# Shaping a nanobody against a Desulfobacterales protein

Our target was a dinitrogenase iron-molybdenum cofactor biosynthesis domain-containing protein from Desulfobacterales. The site combined a glutamate-rich strand, nearby loops and a helix bearing aromatic side chains.

Here is the target: MIKRILIPISGDDVAPRFDLATEVLVILISRNNEIEEERTVVLPGASAEKLCHLILTENIHILICGAIEDEFYQFLKWKKVTIFDSVISSWQNAFDCYLNNTLSPGAILYPRIVENTPYQF

And here is the starting binder, a nanobody of 124 residues, numbered sequentially along its chain: QVQLVESGGGLVQAGGSLRLSCAASGFTRSYYIMAWFRRAPGKEREFVAAIGTLGTKTYYTDSVKGRFTISRDHAKNTVSLQMNSLRPEDTAVYYCARLRSLTRDPSVEDVDYWGQGTRVTVSA

Computed backbone of the complex, before any changes:
Amino acid sequence: MIKRILIPISGDDVAPRFDLATEVLVILISRNNEIEEERTVVLPGASAEKLCHLILTENIHILICGAIEDEFYQFLKWKKVTIFDSVISSWQNAFDCYLNNTLSPGAILYPRIVENTPYQF
Amino acid sequence: QVQLVESGGGLVQAGGSLRLSCAASGFTRSYYIMAWFRRAPGKEREFVAAIGTLGTKTYYTDSVKGRFTISRDHAKNTVSLQMNSLRPEDTAVYYCARLRSLTRDPSVEDVDYWGQGTRVTVSA
């Protein structure tokens, strides 16, 4: 079965806030986790309500996002959307972690800088 | 300003090879769906090849499968088209493009930004 994944984005990152995202990626994967289709959707303005509507009309199975208000989280859970929320990461790394079954809600996938080391990704 | 700038076009003999390059600038993110289209004399633009945002999924029009290879370098923000075993019917202006969507059969309606084009001429 094709799985449909939506990721709100800000530049190269998972959008920090679900309610403020104006750009989303929609990725369709096979049961073997091969990408079948990709689409970028630009929203006319930030709206959590409109983003929830898009998630439903696109039949999204998986949401990977940053902070999301509980009202919208509970609504989407009730609609059977699997949610990886509170993710702090580039969207590609979060997506790769999802495909490898290593993504969890609350993931922080940017390395912390430790004692005079350069920032790393 | 978003820009797509093609290079690498020229004159080549049938059976030869050519590598096109497309430099992208002014985009707000580093990862986009990218494609090549071409326009032969007297014809409309047609799809040639596309590559997904992660560089792993590619599509090709049937007439170029096995001869053309699309690739990308995210660090340099470039996309390339390696064209081997060129034929006179490959003669066209080649356009780099950014797509809104990656499907099996991309069309010009999927394009949100075009490059200026680079001419490829394949002599018999």
């Amino acid at each position: 079965m094709i799985k449909r994944i939506l990721i709100p984005i800000s530049g190269d990152d998972v959008a920090p806030r679900f309610d403020l995202a104006t750009e989303v990626l929609v990725i369709l994967i096979s049961r073997n986790n091969e990408i079948e289709e990709e689409r970028t959707v630009v929203l006319p303005g930030a709206s959590a309500e409109k983003l929830c509507h898009l998630i439903l009309t696109e039949n999204i199975h998986i949401l990977i996002c940053g902070a999301i208000e509980d009202e919208f989280y509970q609504f989407l859970k009730w609609k059977k959307v699997t949610i990886f929320d509170s993710v702090i990461s580039s969207w590609q790394n979060a997506f790769d972690c999802y495909l490898n079954n290593t993504l969890s809600p609350g993931a922080i996938l940017y390395p912390r800088i430790v004692e005079n080391t350069p920032y790393q990704f | 300003q978003v820009q797509l700038v093609e290079s690498g076009g020229g004159l080549v003999q049938a059976g030869g090879s050519l590598r096109l390059s497309c430099a992208a600038s002014g985009f707000t993110r580093s990862y986009y769906i990218m494609a090549w289209f071409r326009r032969a004399p007297g014809k409309e633009r047609e799809f040639v090849a596309a590559i997904g945002t992660l560089g792993t999924k590619t599509y090709y029009t049937d007439s170029v499968k096995g001869r053309f290879t699309i690739s990308r370098d995210h660090a340099k923000n470039t996309v390339s088209l390696q064209m081997n075993s060129l034929r006179p019917e490959d003669t066209a202006v080649y356009y780099c493009a950014r797509l809104r969507s990656l499907t099996r059969d991309p069309s010009v309606e999927d394009v949100d930004y075009w490059g200026q084009g680079t001419r490829v001429t394949v002599s018999a």

Let's walk around the starting interface. The binder's CDR1 loop reached target residues Ile9, Gly11, Asp12 and Glu23. CDR1 and CDR2 shared the target's helical patch of Trp91, Gln92 and Phe95, and all three CDRs met its stretch from Ile35 to Thr40.

Every structure and binding outcome you will meet is a prediction, untested by experiment. Mutations always refer to the binder, and each design was built on the best one so far, which I'll call the current lead.

## Lys57→Ile + Tyr59→His

What Lys57→Ile + Tyr59→His did to predicted binding was weaken it. In the starting binder, Lys57 lay against target Ile35, and Tyr59 hydrogen-bonded to the backbone of target Glu36. The variant could not be placed reliably, so we can only infer a cause: perhaps the shorter histidine fell short of that backbone. The starting design remained the current lead.

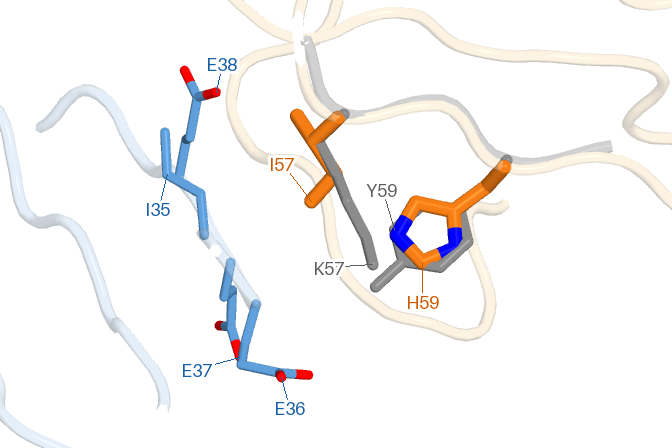
Lys57→Ile + Tyr59→His beside target Ile35 to Glu38, with old side chains in gray, new ones in orange and target residues in blue. Dashes in these pictures mark polar contacts in a single prediction; some don't hold up in repeat predictions, and the text doesn't count them.

## Thr53→Ser + Ser101→Glu

Thr53→Ser + Ser101→Glu was predicted to make the binder more potent than the current lead. Ser53 kept threonine's hydrogen bonds to target Glu38 and its contact with Trp91, giving up only the packing against Glu38. Glu101, like the serine before it, rested against target Arg39, but brought a negative charge near target Glu37.

Attraction to the arginine may have outweighed that repulsion, or the smaller residue 53 may have fitted more easily. We cannot separate the two, and both were carried forward.

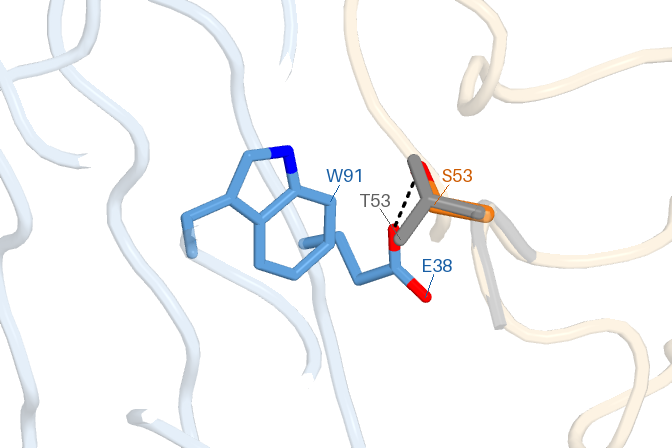
Thr53→Ser with target Glu38 and Trp91.

## Arg29→Leu + Tyr31→Lys

With Arg29→Leu + Tyr31→Lys, computed binding came out far weaker than for the current lead. Arg29 had touched target Gly11 and formed a salt bridge with Glu23, while Tyr31 had leaned on target Trp91 and Gln92. No dependable binding mode emerged. Leucine cannot pair with a carboxylate, and lysine lacks tyrosine's flat ring, so either loss could have mattered.

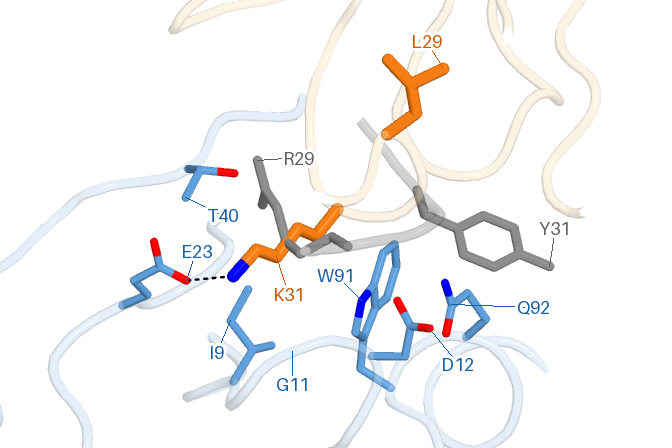
Arg29→Leu + Tyr31→Lys with target Gly11, Glu23, Trp91 and Gln92.

## Arg29→Thr + Leu54→Met

The predicted effect of Arg29→Thr + Leu54→Met was to weaken binding greatly, and the binder's position became uncertain. Threonine could not have preserved the salt bridge to target Glu23. Leu54, meanwhile, had nestled against target Trp91, Gln92 and Phe95. Methionine is hydrophobic too, but it is unbranched and more flexible, and may have filled that patch less well.

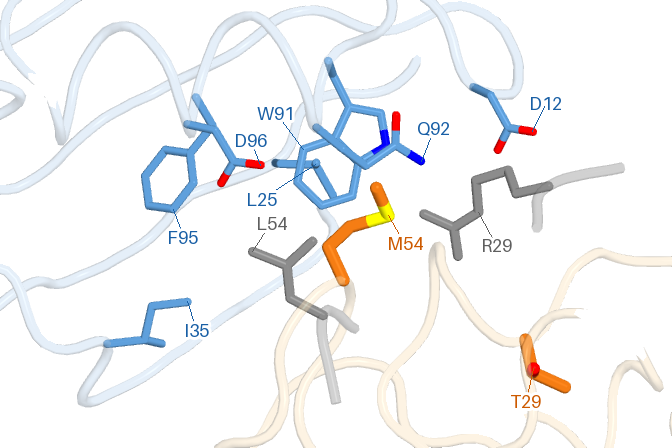
Arg29→Thr + Leu54→Met, laid onto the earlier design's pose, with target Asp12, Trp91, Gln92 and Phe95.

## Tyr31→Trp + Leu102→Arg

Tyr31→Trp + Leu102→Arg left the binder, as modelled, far less potent than the current lead. Consider Leu102: it had lain against target Glu38 and hydrogen-bonded to it, backbone to backbone, as neighbouring strands do. A long, charged arginine might have disturbed that pairing despite the acidic surroundings. Equally, tryptophan might have been too large for Tyr31's place beside target Trp91 and Gln92. There was no trustworthy complex to tell us which.

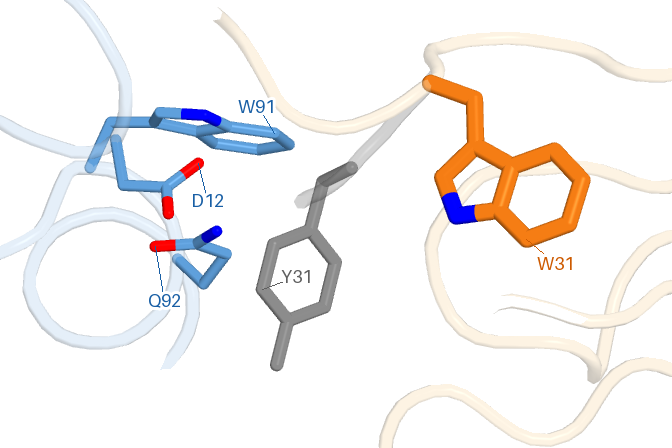
Tyr31→Trp, overlaid on the earlier design's pose, with target Asp12, Trp91 and Gln92.

## Arg29→Phe + Arg100→Glu

With Arg29→Phe + Arg100→Glu, predicted binding came out much weaker than for the current lead, with no well-defined arrangement. Arg29 had paired with target Glu23, which phenylalanine cannot do. Arg100 had held target Thr40 through a backbone hydrogen bond, which glutamate could in principle keep. But removing two positive charges and adding a negative one may have suited this acidic site poorly.

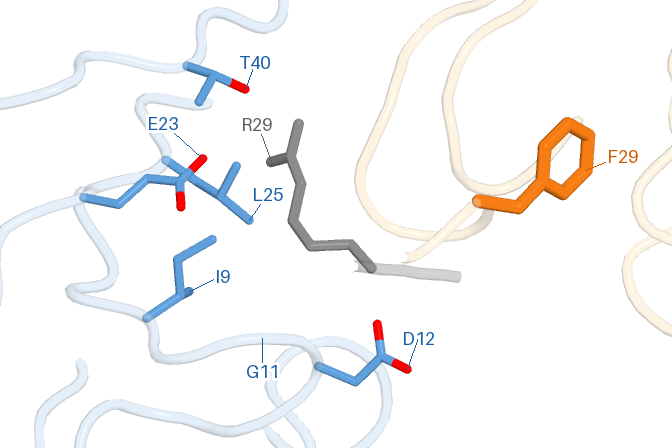
Arg29→Phe, laid onto the earlier design's pose, with target Ile9, Gly11 and Glu23.

## Arg29→Gln + Arg100→Trp

What Arg29→Gln + Arg100→Trp did to modelled binding was weaken it sharply. Glutamine is polar, but has no charge to offer target Glu23, and tryptophan added a bulky ring where the binder's backbone met target Thr40. Either is a plausible cause, though the variant's own contacts could not be established. The current lead stayed as it was.

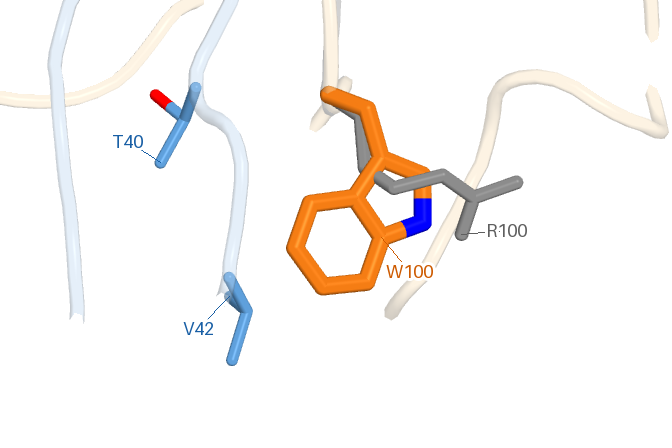
Arg100→Trp, overlaid on the earlier design's pose, with target Thr40 and Val42.

## Leu99→Val + Pro106→Val

Leu99→Val + Pro106→Val was predicted to render the binder more potent than the current lead. Neither position touched the target consistently, before or after, so direct contacts do not explain the gain.

Look next door, though. Binder Glu101 was no longer close to the like charge of target Glu37, and it now formed a salt bridge with target Arg39. One or both valines may have adjusted the shape of CDR3. They joined Ser53 and Glu101 in the current lead.

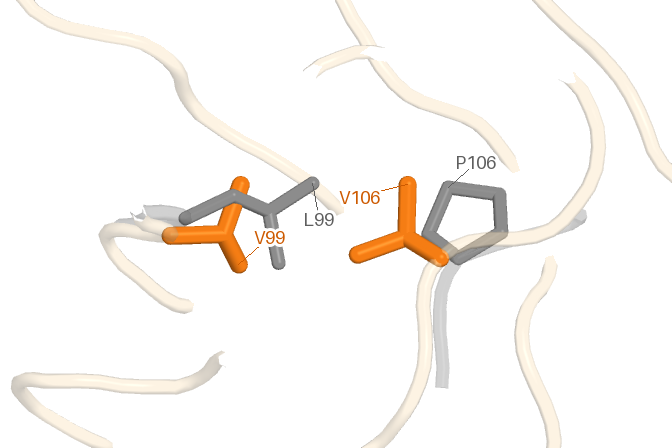
Leu99→Val + Pro106→Val, with no target residue near enough to be drawn.

## Ile33→Lys + Lys57→Phe

With Ile33→Lys + Lys57→Phe, computed binding came out far weaker than for the current lead, and no clear docking position was found. Ile33 had sat against target Glu38, and Lys57 against target Ile35. You might expect lysine to suit a glutamate, and phenylalanine an isoleucine. But burying a charge is costly unless it pairs precisely, and a rigid ring may not fit where a flexible chain did.

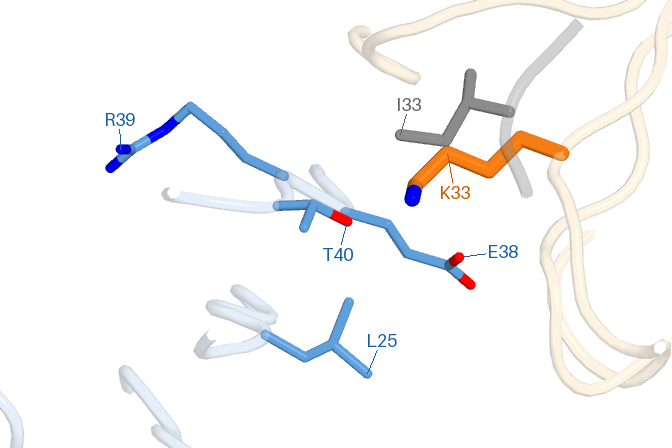
Ile33→Lys with target Leu25, Glu38, Arg39 and Thr40.

## Arg29→Glu + Ser53→Tyr + Glu101→Gln

The predicted effect of Arg29→Glu + Ser53→Tyr + Glu101→Gln was to weaken binding severely, leaving the complex unresolved. In the current lead, Arg29 touched target Gly11 without the earlier salt bridge, yet a glutamate there could still have been repelled by nearby acids. Tyrosine may have crowded Ser53's spot by target Glu38 and Trp91, and neutral glutamine could not keep the salt bridge to target Arg39.

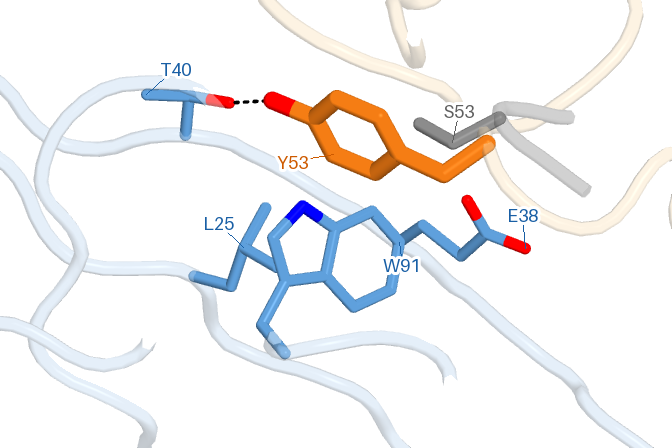
Ser53→Tyr with target Leu25, Glu38, Thr40 and Trp91.

## Ile33→Phe + Arg100→Tyr

Ile33→Phe + Arg100→Tyr made the binder, by prediction, much less potent than the current lead. Both positions had met the same target strand, Ile33 at Glu38 and Arg100 at Thr40. Added aromatic bulk may have kept the two backbones apart, although the variant's placement was too doubtful to show this.

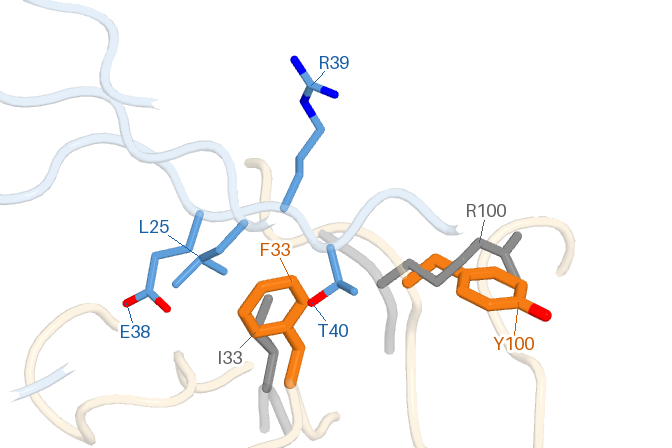
Ile33→Phe + Arg100→Tyr with target Leu25 and Glu38 to Thr40.

## Gly52→His + Ser53→Val + Tyr59→Lys

With Gly52→His + Ser53→Val + Tyr59→Lys, modelled binding came out far weaker than for the current lead. Gly52 had only grazed target Glu38, and there may have been little room for histidine. Valine removed the hydroxyl that Ser53 offered that same glutamate, and lysine replaced the tyrosine bonded to the backbone of target Glu36. Without a reliable structure, all three remained suspects.

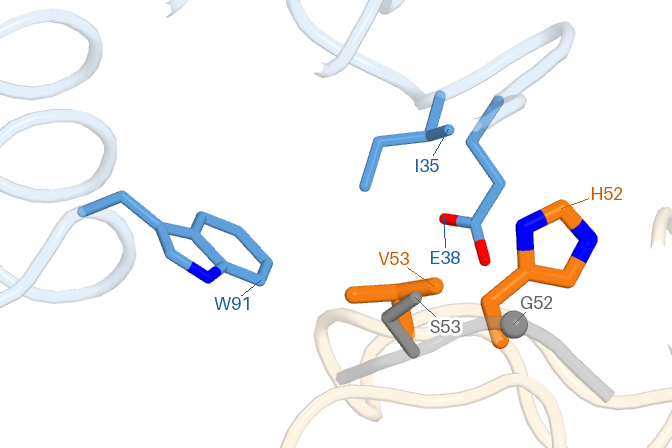
Gly52→His + Ser53→Val with target Ile35, Glu38 and Trp91.

## Arg29→Lys + Tyr59→Arg + Leu102→Tyr

What Arg29→Lys + Tyr59→Arg + Leu102→Tyr did to predicted binding was weaken it greatly, and the binder found no settled position. The original residues had met target Gly11, Glu36 and Glu38, respectively. Notice that position 29 kept its charge and the binder became more positive overall. That suggests complementary charge could not substitute for shape and hydrogen-bond geometry.

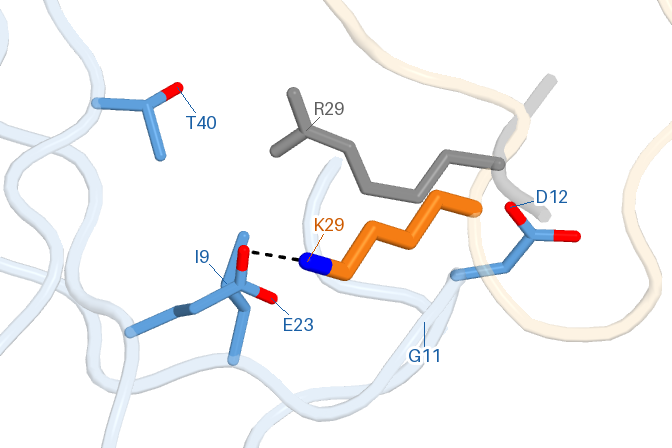
Arg29→Lys with target Gly11, Asp12 and Glu23.

## Tyr31→Phe + Lys57→Ser

Tyr31→Phe + Lys57→Ser was predicted to leave the binder less potent than the current lead. Here we could see the new contacts. Tyr31 had touched target Asp12 and Gln92, whereas Phe31 touched Trp91 and Gln92. Ser57 exchanged lysine's packing against target Ile35 for a hydrogen bond to its backbone. These contacts apparently did not repay the loss of tyrosine's hydroxyl, lysine's long charged chain, or both, and neither mutation was kept.

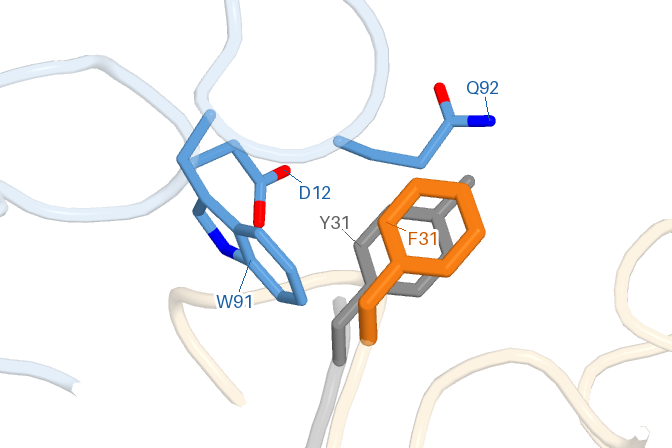
Tyr31→Phe with target Asp12, Trp91 and Gln92.

## Arg100→Thr + Glu101→Trp + Thr103→His

With Arg100→Thr + Glu101→Trp + Thr103→His, predicted binding came out stronger than for the current lead. Thr100 kept the backbone hydrogen bond to target Thr40, so that bond did not require arginine. Trp101 gave up the salt bridge to target Arg39 but still lay against it, and gained a hydrogen bond to target Glu37. His103 touched Glu37, as threonine had.

Tryptophan offers a broad face to an arginine and an NH group to a glutamate, which may explain the gain, but no mutation was tested alone. All three were kept.

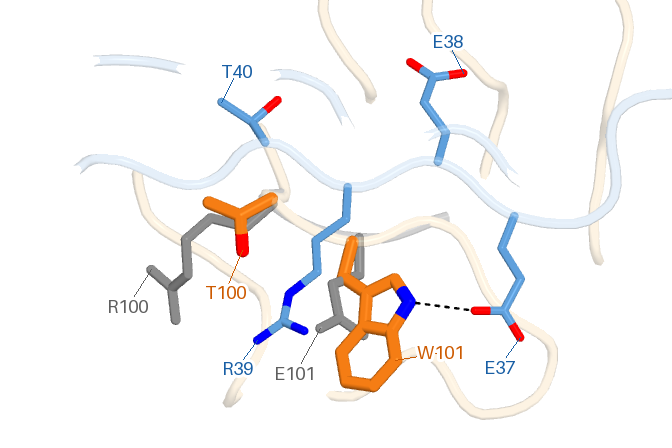
Arg100→Thr + Glu101→Trp with target Glu37 to Thr40.

## What this target wants from a binder

That design was the best overall, with a confidently modelled interface and far stronger predicted binding than the start. It carried Thr53→Ser + Leu99→Val + Arg100→Thr + Ser101→Trp + Thr103→His + Pro106→Val.

Here is its sequence: QVQLVESGGGLVQAGGSLRLSCAASGFTRSYYIMAWFRRAPGKEREFVAAIGSLGTKTYYTDSVKGRFTISRDHAKNTVSLQMNSLRPEDTAVYYCARVTWLHRDVSVEDVDYWGQGTRVTVSA

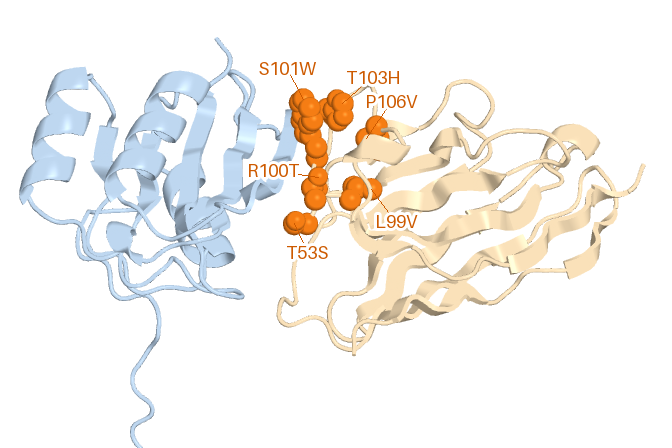
The final complex, with the target in pale blue, the binder in pale orange and side chains that differ from the start as orange spheres.

So what should you take away? The predictions favor a CDR3 whose backbone, at positions 100 and 102, pairs with target Thr40 and Glu38. The preferred combination had Thr100 and Leu102 there, Trp101 meeting target Glu37 and Arg39, His103 alongside, and valines at 99 and 106 out of direct contact.

Around that core, they favor a small hydroxyl side chain at binder position 53 and an aliphatic Ile33, both facing target Glu38. They also favor keeping binder Tyr31 and Leu54 on the aromatic helix, Lys57 and Tyr59 by target Ile35 and Glu36, and Arg29 and Ser30 by target Gly11 and Asp12. Ser30 was never varied, while every design that replaced Arg29 fared far worse.

Because mutations always came in groups, the cautions apply to combinations. The predictions disfavored those that added bulk at positions 33, 52, 53 or 102, removed the tyrosines at 31 or 59, or put a positive charge in place of a close-fitting hydrophobic residue, even against this acidic site.